Antibody substitutions against peptidase inhibitor I78

The target is peptidase inhibitor I78 from Sphingomonas: MMKLMAMGIGAALLGACATVGPAAPAGGTCSNDNLQQFVGQAATAEVGAQILSTSGAKTLQWVAAGMMVTMEFRADRVRVQLDEQNRIQRVTCG

The starting antibody Fv, numbered sequentially along each chain: VH: EVQLVESGGGLVKPGGSLRLSCAASGFTFSDYDMHWVRQTPEKRLEWVATIKDDGSDTYFPDSVKGRFTISRDNAKNSLYLQMNSLRAEDTAVYYCAREPDKGVEGGGHALDVWGQGTTVTVSS VL: DIVMTQTPLSLSVTPGQPASISCKSSQRLVREDSGIQLNWYLQKPGQSPQLLIYYVPILGSGVPDRFSGSGSGTDFTLKISRVEAEDVGVYYCMQAYQYPYTFGGGTKVEIK

This is the structural model for those sequences.
Amino acid sequence: MMKLMAMGIGAALLGACATVGPAAPAGGTCSNDNLQQFVGQAATAEVGAQILSTSGAKTLQWVAAGMMVTMEFRADRVRVQLDEQNRIQRVTCG
Amino acid sequence: EVQLVESGGGLVKPGGSLRLSCAASGFTFSDYDMHWVRQTPEKRLEWVATIKDDGSDTYFPDSVKGRFTISRDNAKNSLYLQMNSLRAEDTAVYYCAREPDKGVEGGGHALDVWGQGTTVTVSS
Amino acid sequence: DIVMTQTPLSLSVTPGQPASISCKSSQRLVREDSGIQLNWYLQKPGQSPQLLIYYVPILGSGVPDRFSGSGSGTDFTLKISRVEAEDVGVYYCMQAYQYPYTFGGGTKVEIK
């Protein structure tokens, strides 16, 4: 028969827990999910706080155009590359 | 709403002492490094003291080092400045100020919230 | 101590026109892995200072994008693309590169 959605109910509950779970894990591990939304925005303290919240990172590093940065990878950091107009060009964990 | 409110200013004679207080509200005070900054009658701004979020370290310019002590009581959301051996050049409006949370690597030693200030006048 | 020199000392601007304020430091304000350790504050008449730019070029919370900070090395500039009546006050740069933190002498902006 169709019982189509005993699975839907279970999936909805799991989906609610799995798909809408906390965006930021405790301990500040950075996720690249949903960071593209910030590209093109002005570099402000407000946007920086949104990037930290969305990425789950513990720290944020602003990288101005032409700024030299170390090559080290940090799983708890989000890097925000700015263009020469101080608009956000790229947002990446590391 | 984030707020800092200073109190304890007044008129004091040279050589005297005064204790300033700053009451914090609207944020988790124990997460933030805190500062005192003063503004002279000539409108110059001078950094006066810093205390780390847990009280572990304090910093002062040479002009007040040894005369001023900064402290905090994180349970009471309060910051203090003890000023001893006051001089006429210590006359100023004293502000407490908050440094942004440590979320920004390598930067963020700005002062993003300031109180209204309390006036200290050192005069014979 | 790092000396911060602001120019001009005062500036009268027609509303809607641009304004530019210079701040020069006696040494470089850049750390490896970090932005420029220079901040800008505005003190409006009768008010406490408020943060405009925390470590160039990042705007403070709620600061409109007609404000911008730039610079490198020892030479820094605050620009207002179109001055409005609410922009009147004294502008201060501050270095946060090393203790003691030091401020520029201020630039008074007024409307003519």

All structures and outcomes here are computed predictions, and none comes from an experiment.

Variant 1 makes light-chain D33S and Y54W in the parent, the best design so far. Light-chain D33 hydrogen-bonds to target Q61 and T70, and Y54 rests against target A45. Would you expect these substitutions to destabilise the complex?

Prediction: Yes, it is likely destabilised. No reliable pose emerges. Serine may be too short or tryptophan too bulky, but their effects cannot be separated.

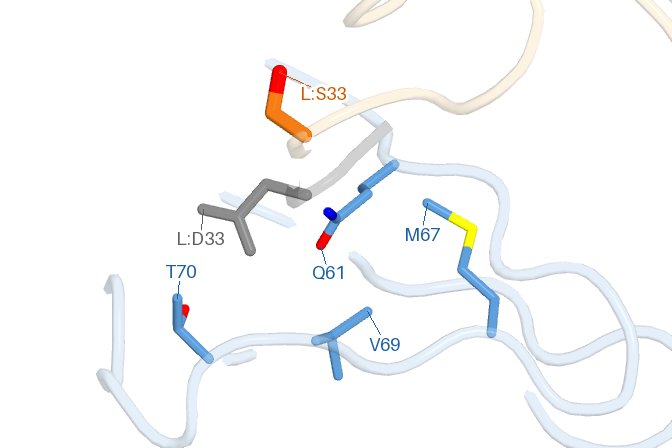
Light-chain D33S near target Q61 and T70, with the old side chain gray, the new one orange and target residues blue. Dashes in these pictures mark polar contacts in a single prediction; the text counts only contacts that most of the models share.

Variant 2 makes light-chain E32K and D33L. The glutamate grazes target T70, while the hydrogen-bonding aspartate lies near like-charged target E72. How would it fare against the parent?

Prediction: Likely on par, so the parent stays. The lysine brushes target M68, and the leucine lies against target M68, V69 and T70. Nonpolar contact and reduced repulsion may offset the lost hydrogen bonds.

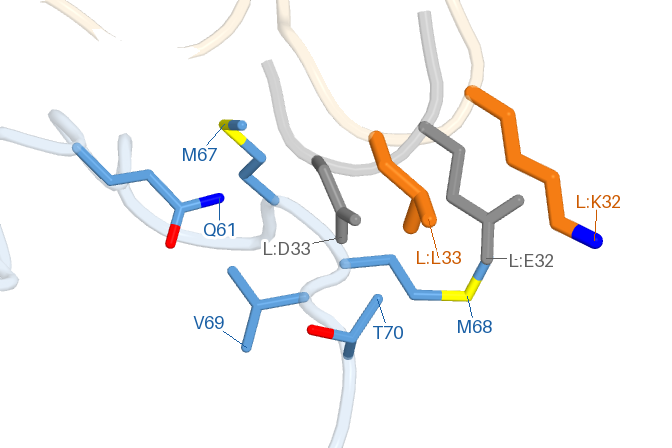
Light-chain E32K and D33L beside target M68, V69 and T70.

Variant 3 makes light-chain P57S and L59R. The proline touches target N86, and the leucine touches target T44 while pairing its backbone with target A43 and A45. Good or bad for binding?

Prediction: Neither, and the parent stays. Serine hydrogen-bonds to target N86. Arginine keeps the target T44 and A45 contacts but loses the A43 bond, so gains and losses may cancel.

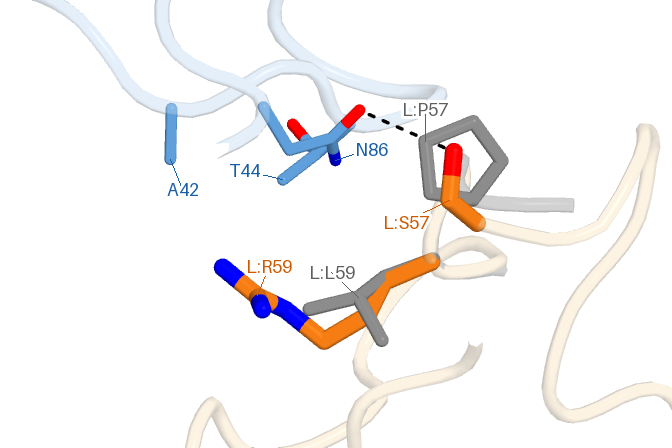
Light-chain P57S and L59R near target T44 and N86, with the parent overlaid on the new pose.

Variant 4 combines heavy-chain E105M with light-chain S34T, I58E and L59I. Heavy-chain E105 forms salt bridges with target R74 and R77. Light-chain S34 skims target Q61 and M67, I58 nestles against target A43, T44 and W62, and L59 pairs with the target backbone. Would you expect destabilisation?

Prediction: Yes, the complex is likely destabilised, and its pose is uncertain. Removing salt bridges or pushing a charge against a largely nonpolar patch could each be costly.

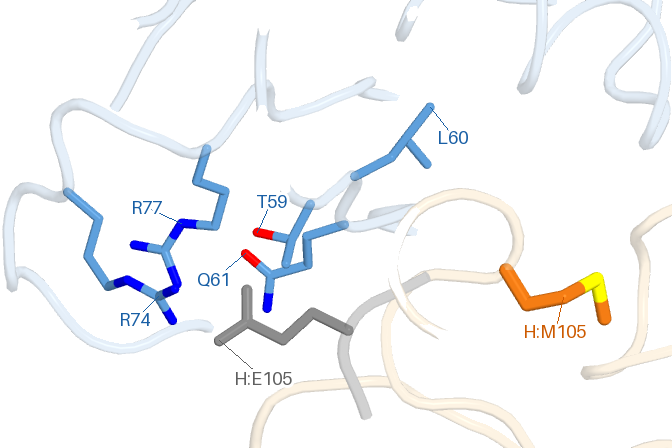
Heavy-chain E105M near target R74 and R77, with the variant overlaid on the parent's pose.

Variant 5 makes heavy-chain V104I and light-chain S34E. The valine only just reaches target L60 and W62, and the serine target Q61 and M67. Were the binder to carry both, how would it fare?

Prediction: Likely better, and it becomes the parent. Isoleucine settles against target L60, while glutamate merely grazes target M67. The extra nonpolar contact is a plausible cause, though neither substitution is tested alone.

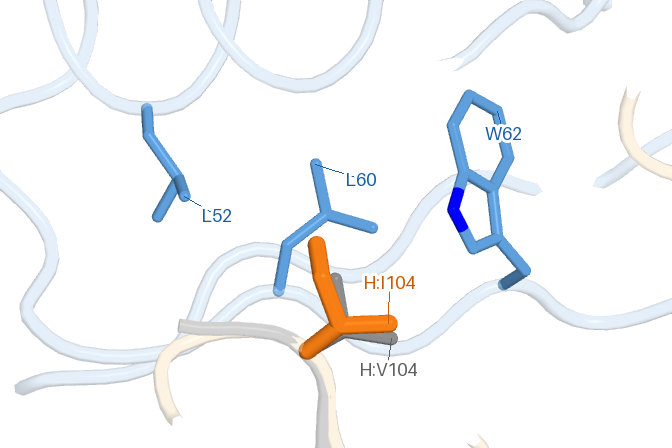
Heavy-chain V104I among target L52, L60 and W62.

Variant 6 makes heavy-chain I104F and light-chain P57H, replacing residues that lie against target L60 and N86, respectively. Good or bad for binding?

Prediction: Bad. Phenylalanine reaches target G48, L52 and L60, and histidine hydrogen-bonds to target N86, but the pose moves. The added contacts do not explain the decline, although larger rings may disturb the overall fit.

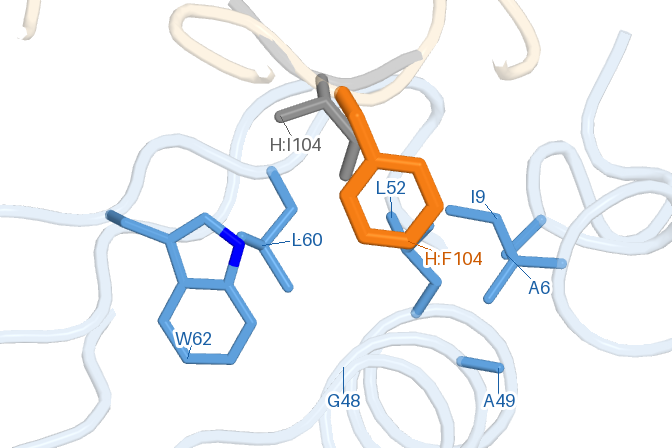
Heavy-chain I104F near target G48, L52 and L60, with the parent overlaid on the new pose.

Variant 7 makes light-chain E32M and P57N. The glutamate brushes target M68, and the proline rests on target N86. Would you expect this pair to destabilise the complex?

Prediction: Yes, it is likely destabilised. Without a dependable pose the cause is unclear, though losing proline's rigidity may loosen its loop.

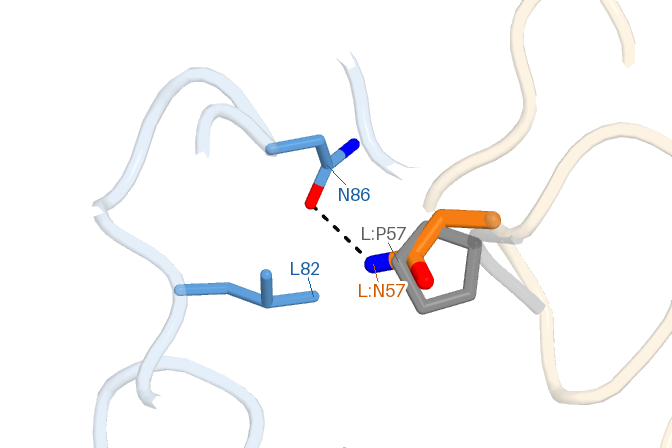
Light-chain P57N beside target L82 and N86.

Variant 8 makes light-chain Y54D and L59I. The tyrosine covers target A45, and the leucine runs alongside target T44. How would it compare with the parent?

Prediction: Likely far worse, with no convincing pose. Aspartate puts a short, charged group where a ring meets a methyl, and isoleucine's branching might hinder backbone pairing.

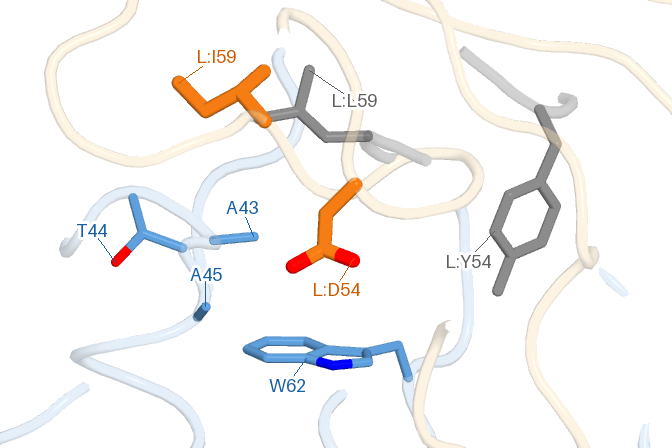
Light-chain Y54D and L59I near target A43, T44 and A45.

Variant 9 makes light-chain G35Y and Y55W. The glycine lightly touches target M67, and the original tyrosine leans on target W62. Good or bad for binding?

Prediction: Bad. The new tyrosine meets target Q61 and M67, and tryptophan stays against target W62. However, the binder moves, and light-chain D33 loses hydrogen bonds to target Q61, M68 and T70, suggesting crowding.

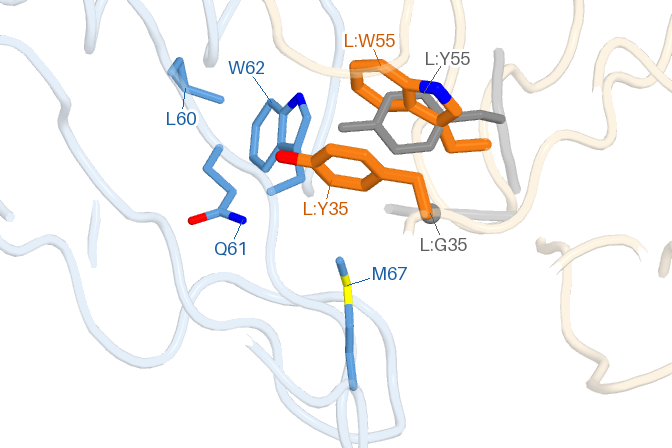
Light-chain G35Y and Y55W beside target Q61, W62 and M67.

Variant 10 combines heavy-chain G103T with light-chain V30Y, V56A and G60A. Heavy-chain G103 pairs backbones with target L60, light-chain G60 grazes target A45, and neither valine makes lasting target contact. Would you expect destabilisation?

Prediction: No, the complex is likely stabilised, and all four carry forward. Light-chain Y30 hydrogen-bonds to the target M68 backbone, and light-chain E32 closes against the same residue. Threonine keeps the backbone pairing, and the alanines add no contact. The tyrosine's longer reach may help, but its contribution is not isolated.

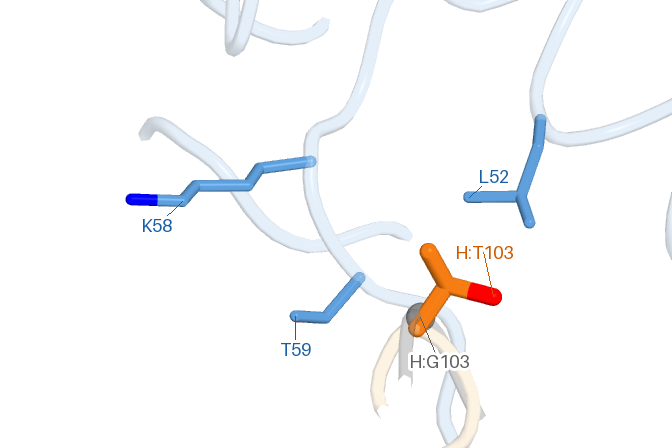
Heavy-chain G103T near target L52, K58 and T59.

Variant 11 makes heavy-chain G106L and G108V in CDR-H3. Neither glycine consistently touches the target. Were the binder to carry these, how would it fare?

Prediction: Likely better, and it becomes the parent. Leucine lies across target T59 and Q61, while valine stays out of contact. The pose changes: backbone pairing with target L60 passes from heavy-chain T103 to I104 and L106, and heavy-chain E105 hydrogen-bonds to target W62. Replacing flexible glycines may steady the loop along this target strand.

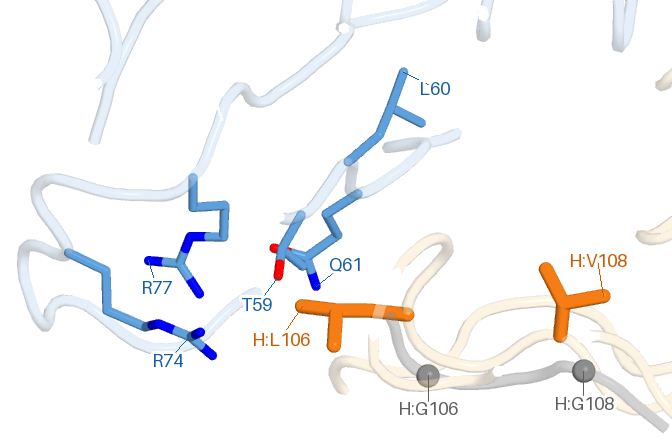
Heavy-chain G106L and G108V with target T59, L60 and Q61.

Variant 12 makes light-chain E32F, D33Y, P57Q and I58V. In order, the old residues contact target M68, the T70 backbone, N86, and the patch of A43, T44 and W62. Good or bad for binding?

Prediction: Bad. Phenylalanine and valine keep the old partners, tyrosine spreads over target M68 to T70, and glutamine adds target L82. Yet the binder shifts, the target T70 hydrogen bond disappears, and light-chain Y54 leaves target A45. Those losses may outweigh the gains.

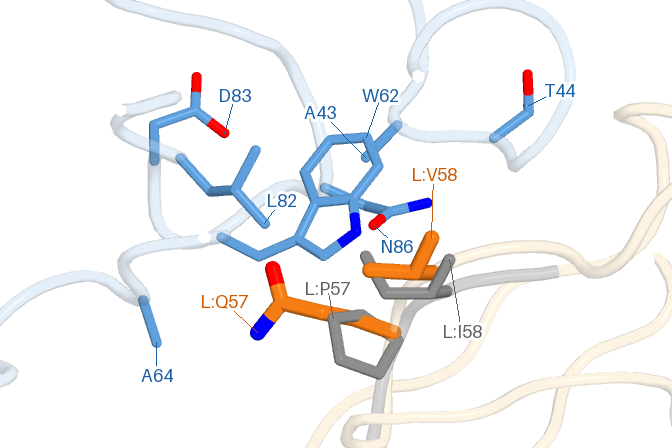
Light-chain P57Q and I58V near target T44, W62, L82 and N86.

Variant 13 makes heavy-chain T103Y and I104V. The old residues hydrogen-bond through their backbones to target T59 and L60, respectively. Would you expect a less stable complex?

Prediction: No, stability likely stays about the same, and the parent is kept. Both bonds survive, and tyrosine adds contact with target K3. Backbone bonding may explain the tolerance for these side chains.

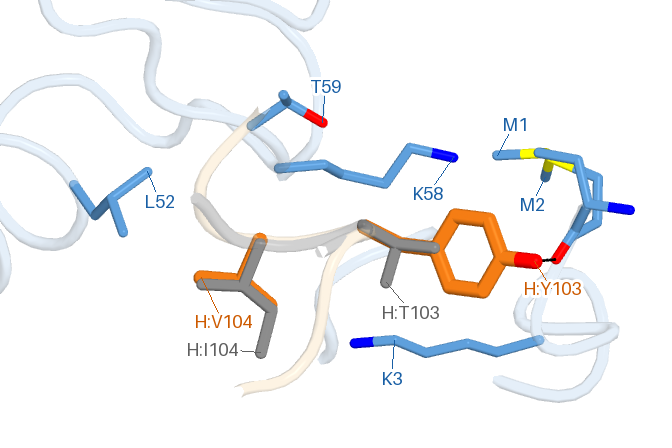
Heavy-chain T103Y and I104V near target K3, L52 and T59.

Variant 14 makes heavy-chain L106V and light-chain E34S. The leucine spans target T59 to Q61, and the glutamate skims target M67. How would it fare against the parent?

Prediction: Likely worse. In an altered pose, valine keeps the target L60 bond and Q61 contact but loses T59, while serine still skims target M67. Valine may be too short, though the serine could also matter.

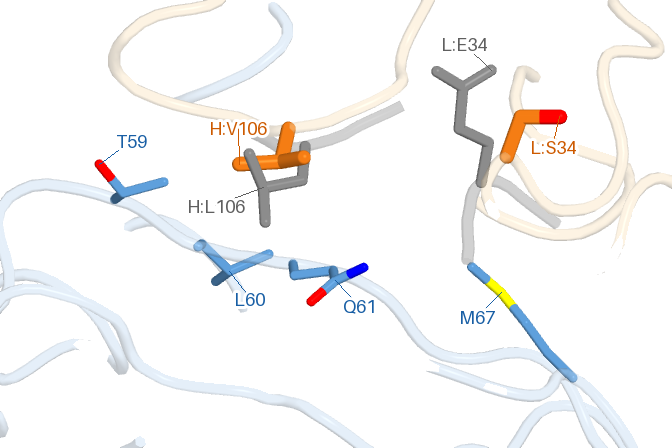
Heavy-chain L106V and light-chain E34S near target T59, Q61 and M67, with the parent overlaid on the new pose.

Variant 15 makes light-chain Y54A and Y55H. The first tyrosine covers target A45, and the second lies against target W62 and hydrogen-bonds to its backbone. Good or bad for binding?

Prediction: Very bad. Neither replacement holds contact with the target, and the binder moves. The smaller side chains probably cannot bridge the gap that the tyrosines fill.

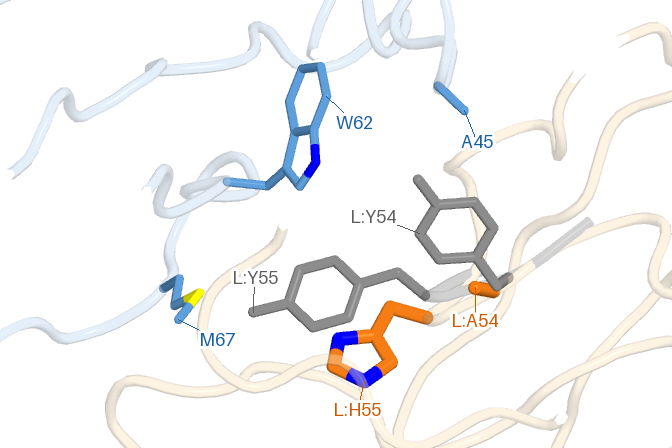
Light-chain Y54A and Y55H with target A45, W62 and M67.

Variant 16 makes heavy-chain D33Y and L106G. This aspartate has no lasting target contact, while the leucine lies along target T59 to Q61. Would you expect destabilisation?

Prediction: Yes, the complex is likely destabilised. Neither new residue engages the target, and heavy-chain T103 resumes its earlier pairing with target L60. This reversal suggests that leucine holds the loop in position, although an effect of the tyrosine remains possible.

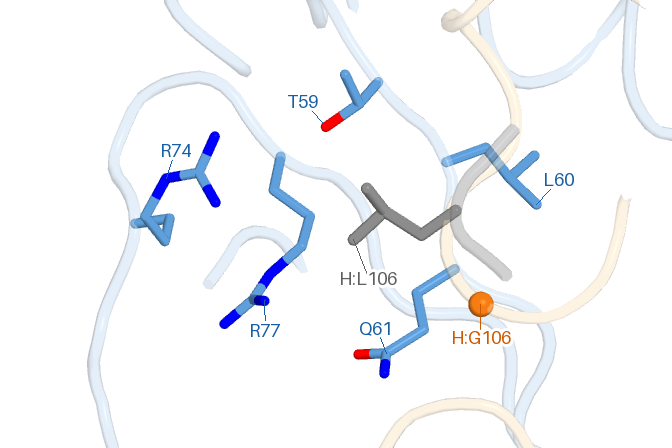
Heavy-chain L106G beside target T59, L60 and Q61.

Variant 17 makes light-chain E32Y and Y97L. The glutamate rests against target M68, and the old tyrosine makes no regular target contact. Were the binder to carry both, how would it fare?

Prediction: Likely better, and it becomes the parent. The pose adjusts, with light-chain Y32 covering target M68, V69 and T70, while light-chain L59 loses its bond to target A43. A broad ring plausibly suits this largely nonpolar loop. The new leucine stays out of contact but could act indirectly.

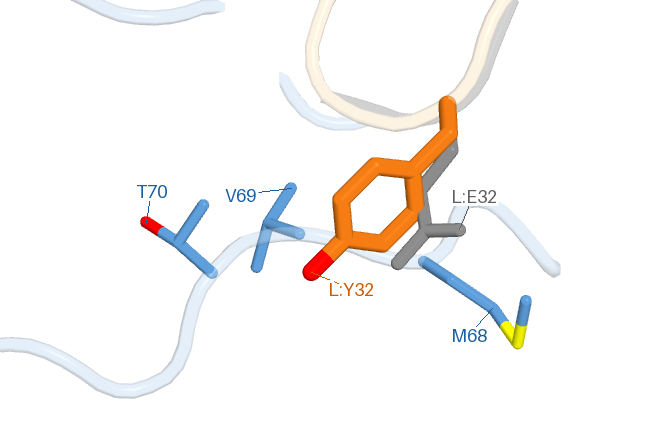
Light-chain E32Y beside target M68, V69 and T70, with the previous parent overlaid on the new pose.

Variant 18 makes light-chain G35T and Y54W. The glycine grazes target M67, and the tyrosine sits against target T19 and A45. Good or bad for binding?

Prediction: Very bad, with no trustworthy pose. Both substitutions add bulk and may cause crowding. Every variant replacing light-chain Y54 fares worse, which suggests a specific fit, though each also carries another substitution.

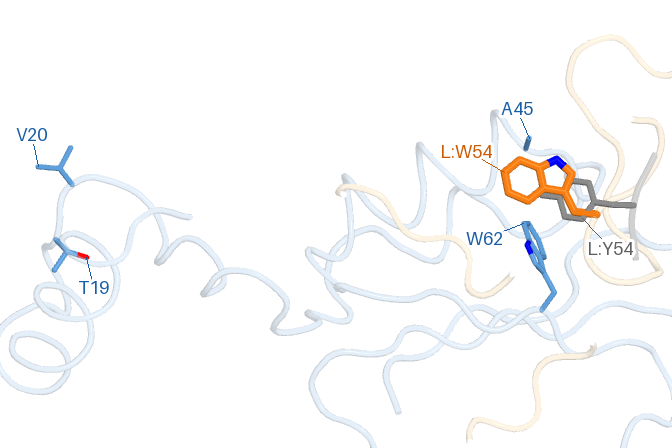
Light-chain Y54W near target T19, V20, A45 and W62.

The best design overall is variant 17, predicted to be far better than the start: VH: EVQLVESGGGLVKPGGSLRLSCAASGFTFSDYDMHWVRQTPEKRLEWVATIKDDGSDTYFPDSVKGRFTISRDNAKNSLYLQMNSLRAEDTAVYYCAREPDKTIELGVHALDVWGQGTTVTVSS VL: DIVMTQTPLSLSVTPGQPASISCKSSQRLYRYDEGIQLNWYLQKPGQSPQLLIYYAPILASGVPDRFSGSGSGTDFTLKISRVEAEDVGVYYCMQALQYPYTFGGGTKVEIK

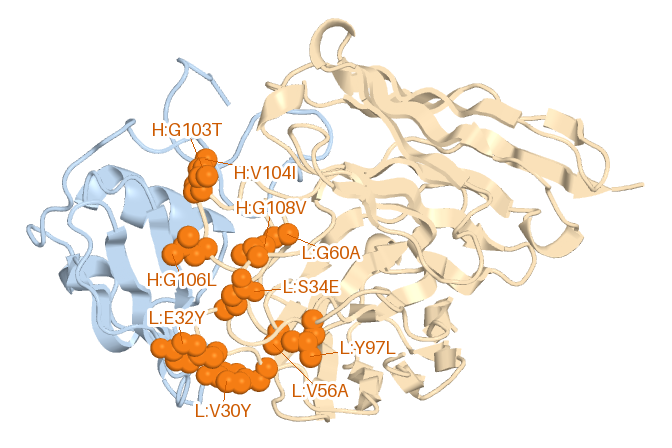
The whole final complex, with the target pale blue, the binder pale orange and side chains that differ from the start as orange spheres.

The predictions favor a heavy-chain loop that pairs its backbone with the target strand at L60, through positions 104 and 106. They prefer leucine at heavy-chain 106, across target T59 and Q61. In that arrangement, heavy-chain 104 accepts isoleucine or valine, and heavy-chain E105 hydrogen-bonds to target W62.

On the light chain, they favor tyrosines at 30 and 32 against target M67 to T70, with D33 supplying hydrogen bonds. They also favor keeping light-chain Y54 against target A45, Y55 and nonpolar I58 against target W62, P57 beside target N86, and the L59 backbone paired with target A45.

They disfavor replacing light-chain Y54 or Y55, enlarging light-chain G35, shortening heavy-chain L106 and placing phenylalanine at heavy-chain 104. Because the substitutions come in groups, these preferences are inferences. Added contacts appear to help only when the rest of the interface still fits.